Our target is the transcription and mRNA export factor ENY2, from a flowering plant: MRASINRPPTPDPDEEPEKELTLQEMINIKLIESGEKEKLMELLRERLIECGWRDEMKALCRAYARKKGRNNVTVDDLVHVITPKGRASVPDSVKAELLQRIRSFLTSVPL

And we start from this 65-residue minibinder: MKKIDYKKEFEKAFLKFIRVIAKEVLTGEPDDKKAEKYFVLFFSFALDEILQNWLRKNGLDKLYQ

Computed backbone of the complex, before any changes:
Amino acid sequence: MRASINRPPTPDPDEEPEKELTLQEMINIKLIESGEKEKLMELLRERLIECGWRDEMKALCRAYARKKGRNNVTVDDLVHVITPKGRASVPDSVKAELLQRIRSFLTSVPL
Amino acid sequence: MKKIDYKKEFEKAFLKFIRVIAKEVLTGEPDDKKAEKYFVLFFSFALDEILQNWLRKNGLDKLYQ
Repeated sequence: MRASINRPPTPDPDEEPEKELTLQEMINIKLIESGEKEKLMELLRERLIECGWRDEMKALCRAYARKKGRNNVTVDDLVHVITPKGRASVPDSVKAELLQRIRSFLTSVPL
Repeated sequence: MKKIDYKKEFEKAFLKFIRVIAKEVLTGEPDDKKAEKYFVLFFSFALDEILQNWLRKNGLDKLYQ
């Protein structure tokens, strides 16, 4: 319910014994505790800003609205059309860099 | 039954970001604070999705099941 992710020494697990922790969730917590997740988020943000990804999303929205006629386009229409294109336009080099940093972090944390 | 589905959470956060951008395009009024907020939020879930895919590729995503 609270999406607060700062420093969880989350309330001890015995506070919510039915909570299912996946391996990914455990790794995510460790990334947050070490500050590595914040660094990865900043790296991804910087790379996407540098390549103009945010402006590209605007251009895709404008192109679609022109193609369909602005009177025929809703916010939901743009969201559905642009989402997969935006995901596909994240450069592979950025994803590879993030994976390499995650892999290095996992090597230093024996889980 | 509510496991964290990082793919869905990424899509939700990304949809919110694109919604802000779409509103800006259709209305001509930028909302830079919301755009930045959701831009950062989707990065958090994008990282989670990248990690999930890597775990799946290495056969580690089934440690629970």

The site is mostly helical, and the binder meets it with two helices. The first lies along the target's Trp53, Met57 and a nonpolar stretch including Val75, Leu78 and Val79. The second covers the target's Leu40, Met41 and Leu44, while the target's Lys37, Arg45, Lys58 and Arg87 offer salt bridges.

Every structure and binding effect here is computed, and none is measured. Each trial makes one mutation in the best design so far, which we call the template.

## Trial 1: Tyr64

From what the model says, arginine in place of Tyr64 likely has little effect on binding. This tyrosine, in the binder's tail, has no lasting hold on the target. Arginine reaches the target's Thr22, but to no evident benefit, so we keep the starting design.

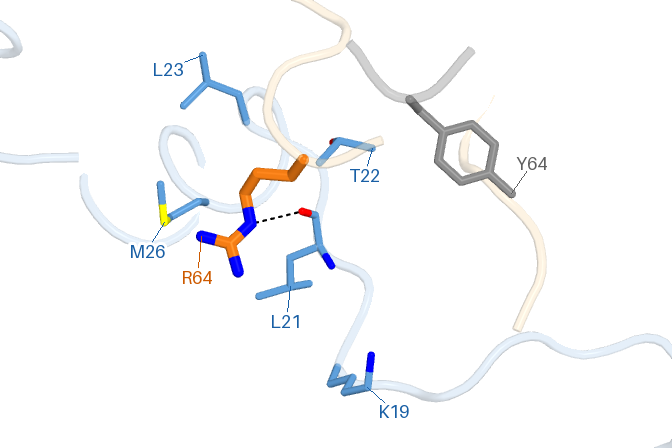
Arginine (orange) in place of Tyr64 (gray, old binder laid onto the new pose), with the target's Leu21, Thr22 and Leu23 in blue. In every panel, a dashed line is a polar contact in that particular model; the text counts only contacts that most of the models share.

## Trial 2: Leu47

With isoleucine engineered in place of Leu47, the target is predicted to find this binder a tighter partner. From the second helix, both side chains touch the target's Leu40 and Met41, and only leucine reaches its Leu98. Elsewhere, the binder's Tyr64 picks up target Met26, and its Ala22 loses target Val75. Isoleucine branches closer to the backbone, a shape that may suit this spot better. It joins the template.

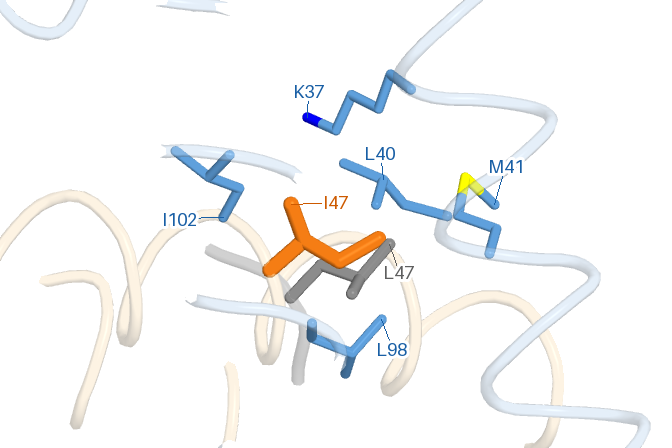
Isoleucine in place of Leu47, among the target's Leu40, Met41 and Leu98.

## Trial 3: Leu26

A quick pass on arginine in place of Leu26: it seems to hurt predicted binding badly. Near the end of the first helix, leucine nestles against the target's Val73, Thr74, Val75 and Leu78. With arginine, the binder cannot be placed reliably. A charge probably suits this greasy patch poorly, and leucine stays.

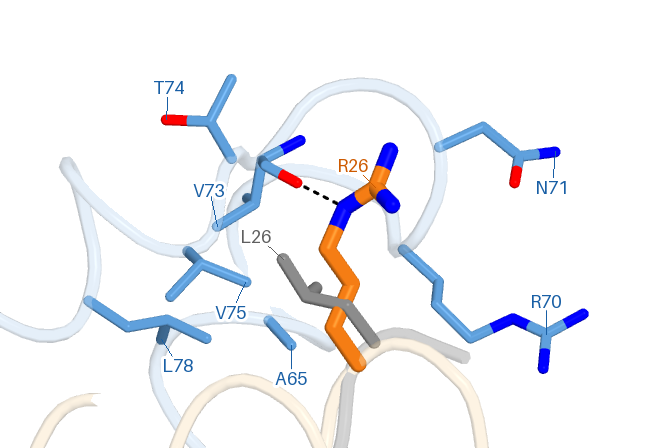
Arginine in place of Leu26, with the target's Val73, Val75 and Leu78.

## Trial 4: Phe39

For proline in place of Phe39, predicted affinity is essentially unaltered. The ring rests on the target's Leu48 and Trp53, whereas proline makes no lasting contact. Among other shifts, the binder's Ile18 and Ile21 reach that tryptophan as its Phe42 leaves it. This may compensate, though proline usually strains a helix. We keep phenylalanine.

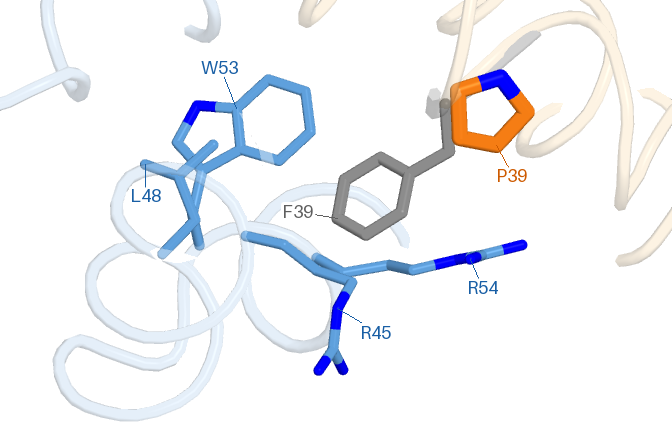
Proline in place of Phe39, with the target's Leu48 and Trp53.

## Trial 5: Ala22

With tyrosine in place of Ala22, the modelled binder appears to bind far less tightly. Alanine's methyl group sits against the target's Leu78, and the tyrosine variant has no dependable pose. There is probably no room for a ring, so alanine remains.

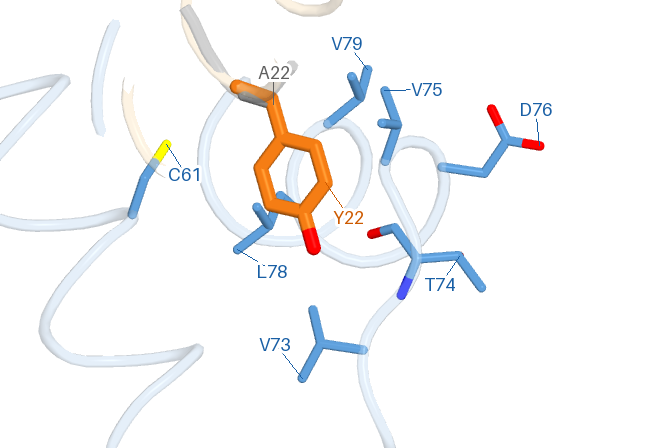
Tyrosine in place of Ala22, laid onto the earlier pose, with the target's Cys61, Val75 and Leu78.

## Trial 6: Leu15

The model says alanine in place of Leu15 likely enhances binding. Leucine, on the first helix, leans on the target's Thr83, while alanine only grazes that residue and target Val79. The contacts do not explain the gain, but alanine goes into the template.

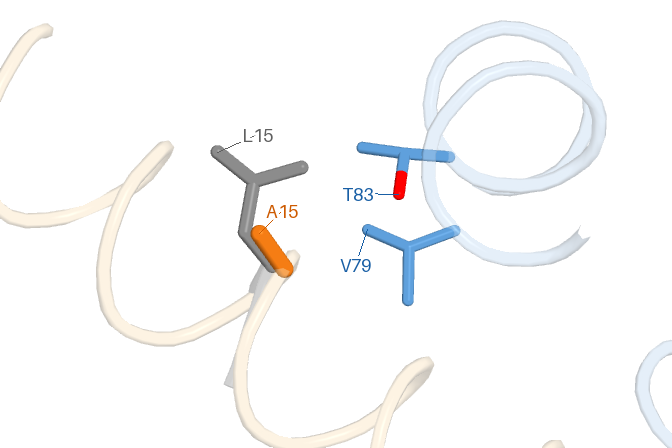
Alanine in place of Leu15, beside the target's Val79 and Thr83.

## Trial 7: Thr27

Put leucine in place of Thr27, and the target is expected to find a largely unchanged partner. Threonine has no regular contact, and leucine reaches the target's Val75. Meanwhile, the binder's Leu55 loses target Leu23. An added nonpolar contact need not pay off, and we keep threonine.

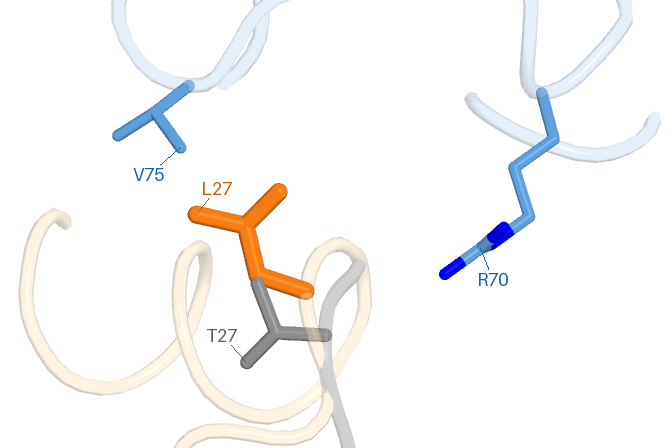
Leucine in place of Thr27, near the target's Arg70 and Val75.

## Trial 8: Ile47

Serine in place of Ile47 seems to hurt predicted binding severely. Isoleucine covers the target's Leu40 and Met41, and with serine no trustworthy pose emerges. A small polar group presumably leaves that hydrophobic surface poorly covered. The template stands.

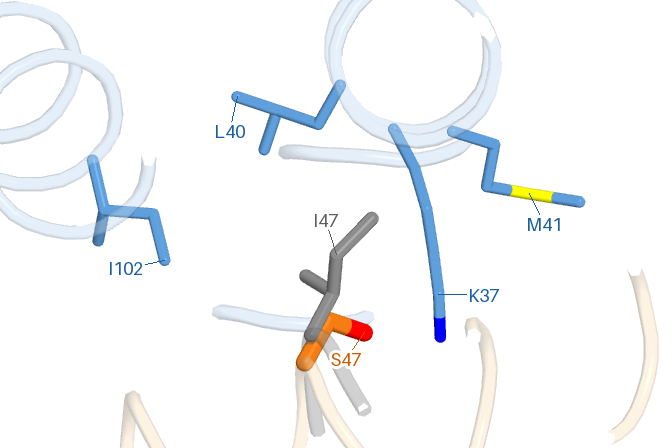
Serine in place of Ile47, with the target's Lys37, Leu40 and Met41.

## Trial 9: Ile18

For tryptophan in place of Ile18, computed affinity is heavily compromised. Isoleucine, midway along the first helix, fits among the target's Met57, Val79 and Ile82. Tryptophan trades the valine for the target's Trp53. It still makes contacts, but its broad ring may fit poorly between the helices. We keep isoleucine.

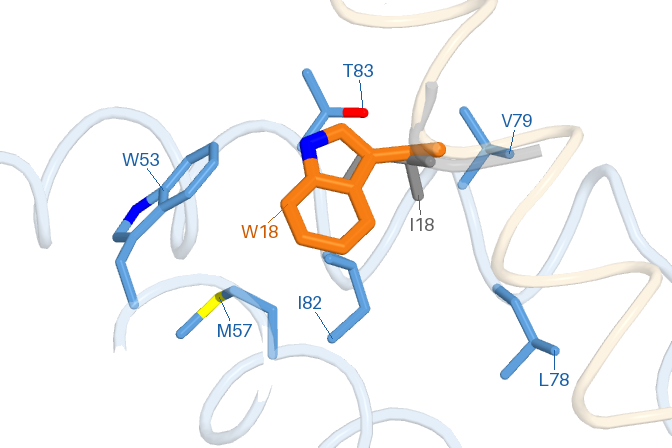
Tryptophan in place of Ile18, among the target's Trp53, Met57, Val79 and Ile82.

## Trial 10: Leu26

With arginine in place of Leu26, now on the template carrying Ala15, the binder appears in the model to bind less tightly. This time arginine hydrogen-bonds to the backbone of the target's Arg70 and Val73. But leucine's contacts with target Thr74, Val75 and Leu78 go, as does the backbone hydrogen bond from the binder's Val25 to target Arg70. The new bonds apparently cannot repay those losses, so leucine stays.

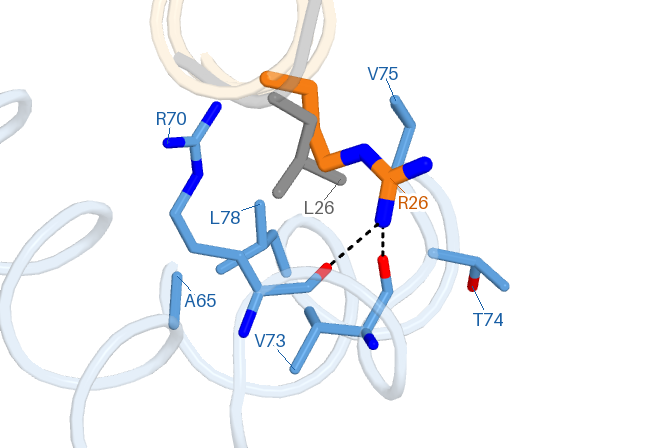
Arginine in place of Leu26, with the target's Arg70, Val73 and Leu78.

## Trial 11: Asp48

Going by the model, asparagine in place of Asp48 likely makes no real difference to binding. The salt bridge to the target's Lys37 gives way to hydrogen bonds with that lysine and target Asn28, while the backbone bond to target Gln24 persists. It looks like an even exchange, and we retain aspartate.

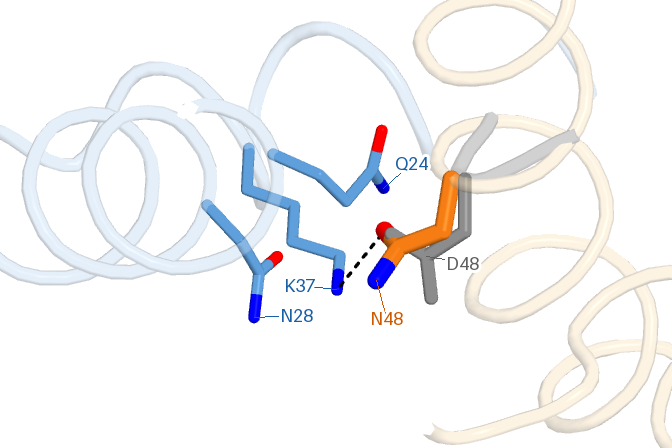
Asparagine in place of Asp48, with the target's Gln24, Asn28 and Lys37.

## Trial 12: Phe43

Build in methionine in place of Phe43, and the target is predicted to find a tighter partner. Both side chains lie against the target's Met41, Leu44 and Arg45. Elsewhere, the binder's Tyr6 gains a hydrogen bond to target Asn28, and its Phe39 meets target Arg45. A flexible chain may let the second helix settle better than a rigid ring does. We carry methionine forward.

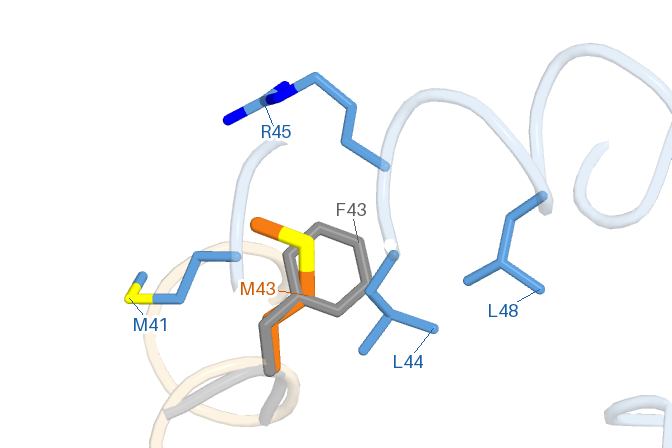
Methionine in place of Phe43, with the target's Met41, Leu44 and Arg45.

## Trial 13: Glu36

A quick look at glutamine in place of Glu36: it seems neutral for predicted binding. Glutamate, on the second helix, forms a salt bridge with the target's Arg45, which glutamine merely brushes. That bridge appears to contribute little, and the template is unchanged.

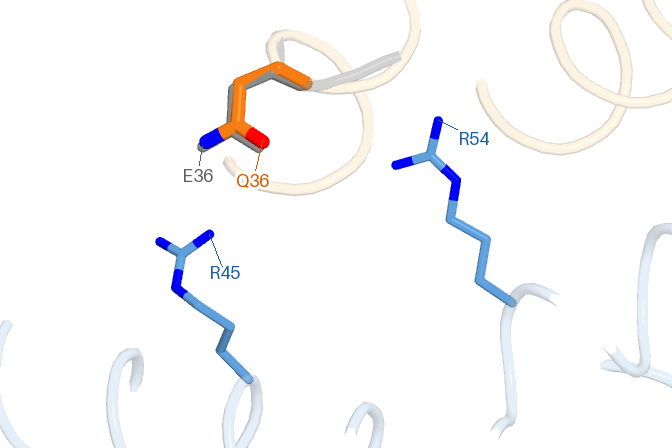
Glutamine in place of Glu36, near the target's Arg45 and Arg54.

## Trial 14: Ile47

For leucine in place of Ile47, predicted affinity is compromised. Leucine regains the target's Leu98 but gives up its Lys37, and the binder's Tyr6 loses the hydrogen bond to target Asn28. This agrees with the second trial: at equal size, shape seems to matter. Isoleucine stays.

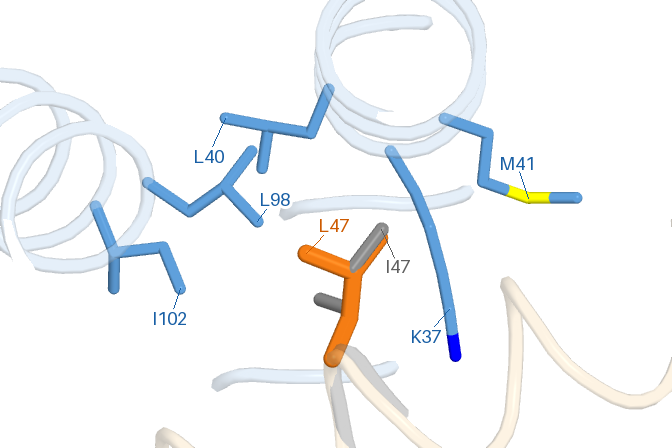
Leucine in place of Ile47, among the target's Lys37, Leu40, Met41 and Leu98.

## Trial 15: Arg19

With lysine in place of Arg19, the modelled binder appears to bind about as tightly. Both stretch across the target's Val75 and Val79, but lysine lacks the salt bridge to its Asp76. This charge pair also looks dispensable, though arginine remains in the template.

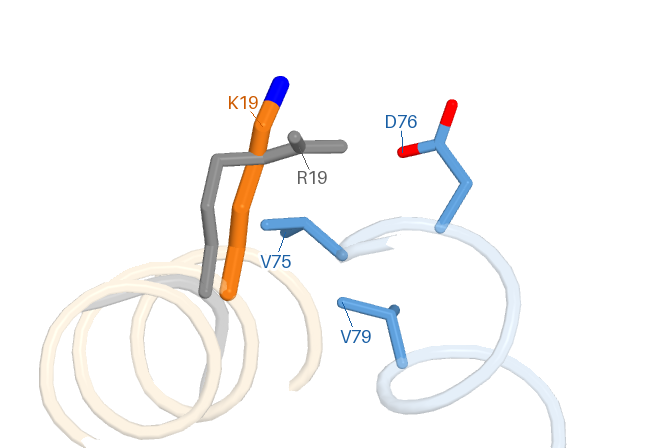
Lysine in place of Arg19, with the target's Val75, Asp76 and Val79.

## Trial 16: Ile47

From what the model says, phenylalanine in place of Ile47 likely diminishes binding. The ring keeps the target's Lys37, Leu40 and Met41 and adds its Leu31 and Ile102. Yet contacts shift along the first helix, where the binder's Tyr6 loses its bond to target Asn28. The extra bulk may nudge the whole binder, and we keep isoleucine.

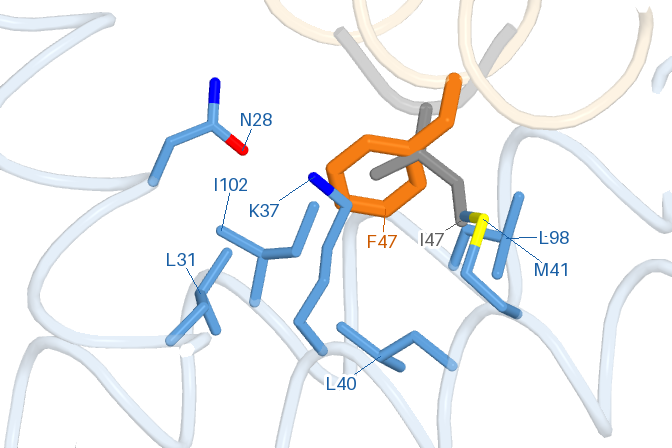
Phenylalanine in place of Ile47, with the target's Leu31, Leu40, Met41 and Ile102.

## Trial 17: Phe14

With leucine engineered in place of Phe14, the target is expected to find a much tighter partner. Both residues touch the target's Trp53, Thr83, Gly86 and Arg87. The gains come in the binder's tail, where Leu63 and Gln65 form backbone hydrogen bonds with target Leu23 and Leu21, and Tyr64 meets target Thr22. The binder's Ile21 and Val25 let go of target Met57 and Lys58, respectively. Perhaps the smaller side chain lets the binder reseat, though the local contacts cannot tell us. We adopt leucine.

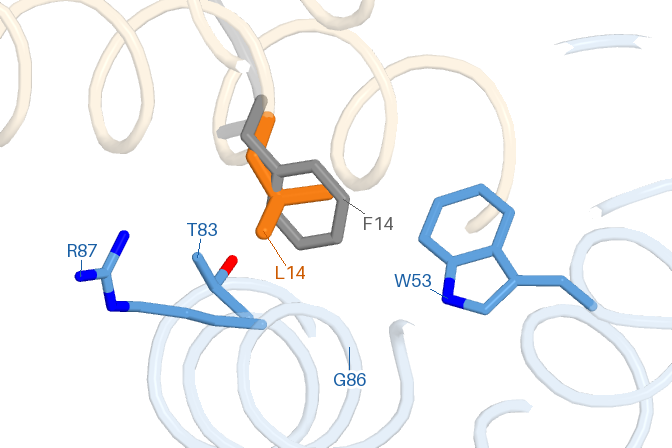
Leucine in place of Phe14, with the target's Trp53, Thr83, Gly86 and Arg87.

## The design and its target

The best design overall carries Leu14, Ala15, Met43 and Ile47, and is predicted to bind far better than the start, in a well-defined pose: MKKIDYKKEFEKALAKFIRVIAKEVLTGEPDDKKAEKYFVLFMSFAIDEILQNWLRKNGLDKLYQ

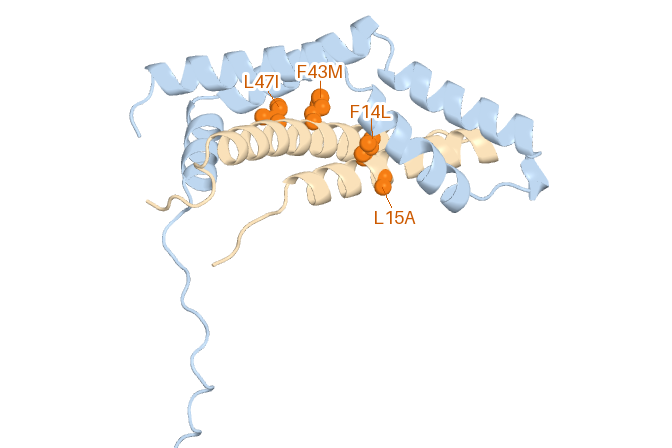
The whole final complex, target pale blue and binder pale orange, with side chains that differ from the start as orange spheres.

So what does ENY2 want? The predictions favor nonpolar side chains of carefully matched size. On the binder's first helix, that means leucine at 14 by the target's Trp53, isoleucine at 18 by its Met57, leucine at 26 by its Val75 and Leu78, and small alanines at 15 and 22. On the second, it means methionine at 43 and isoleucine at 47, around the target's Met41.

The salt bridges from binder positions 19, 36 and 48 each seem replaceable, at least singly, as does the ring at 39. What the predictions tell us to avoid is a bulky ring at 14, 18, 22, 43 or 47, arginine at 26, and a small polar residue at 47.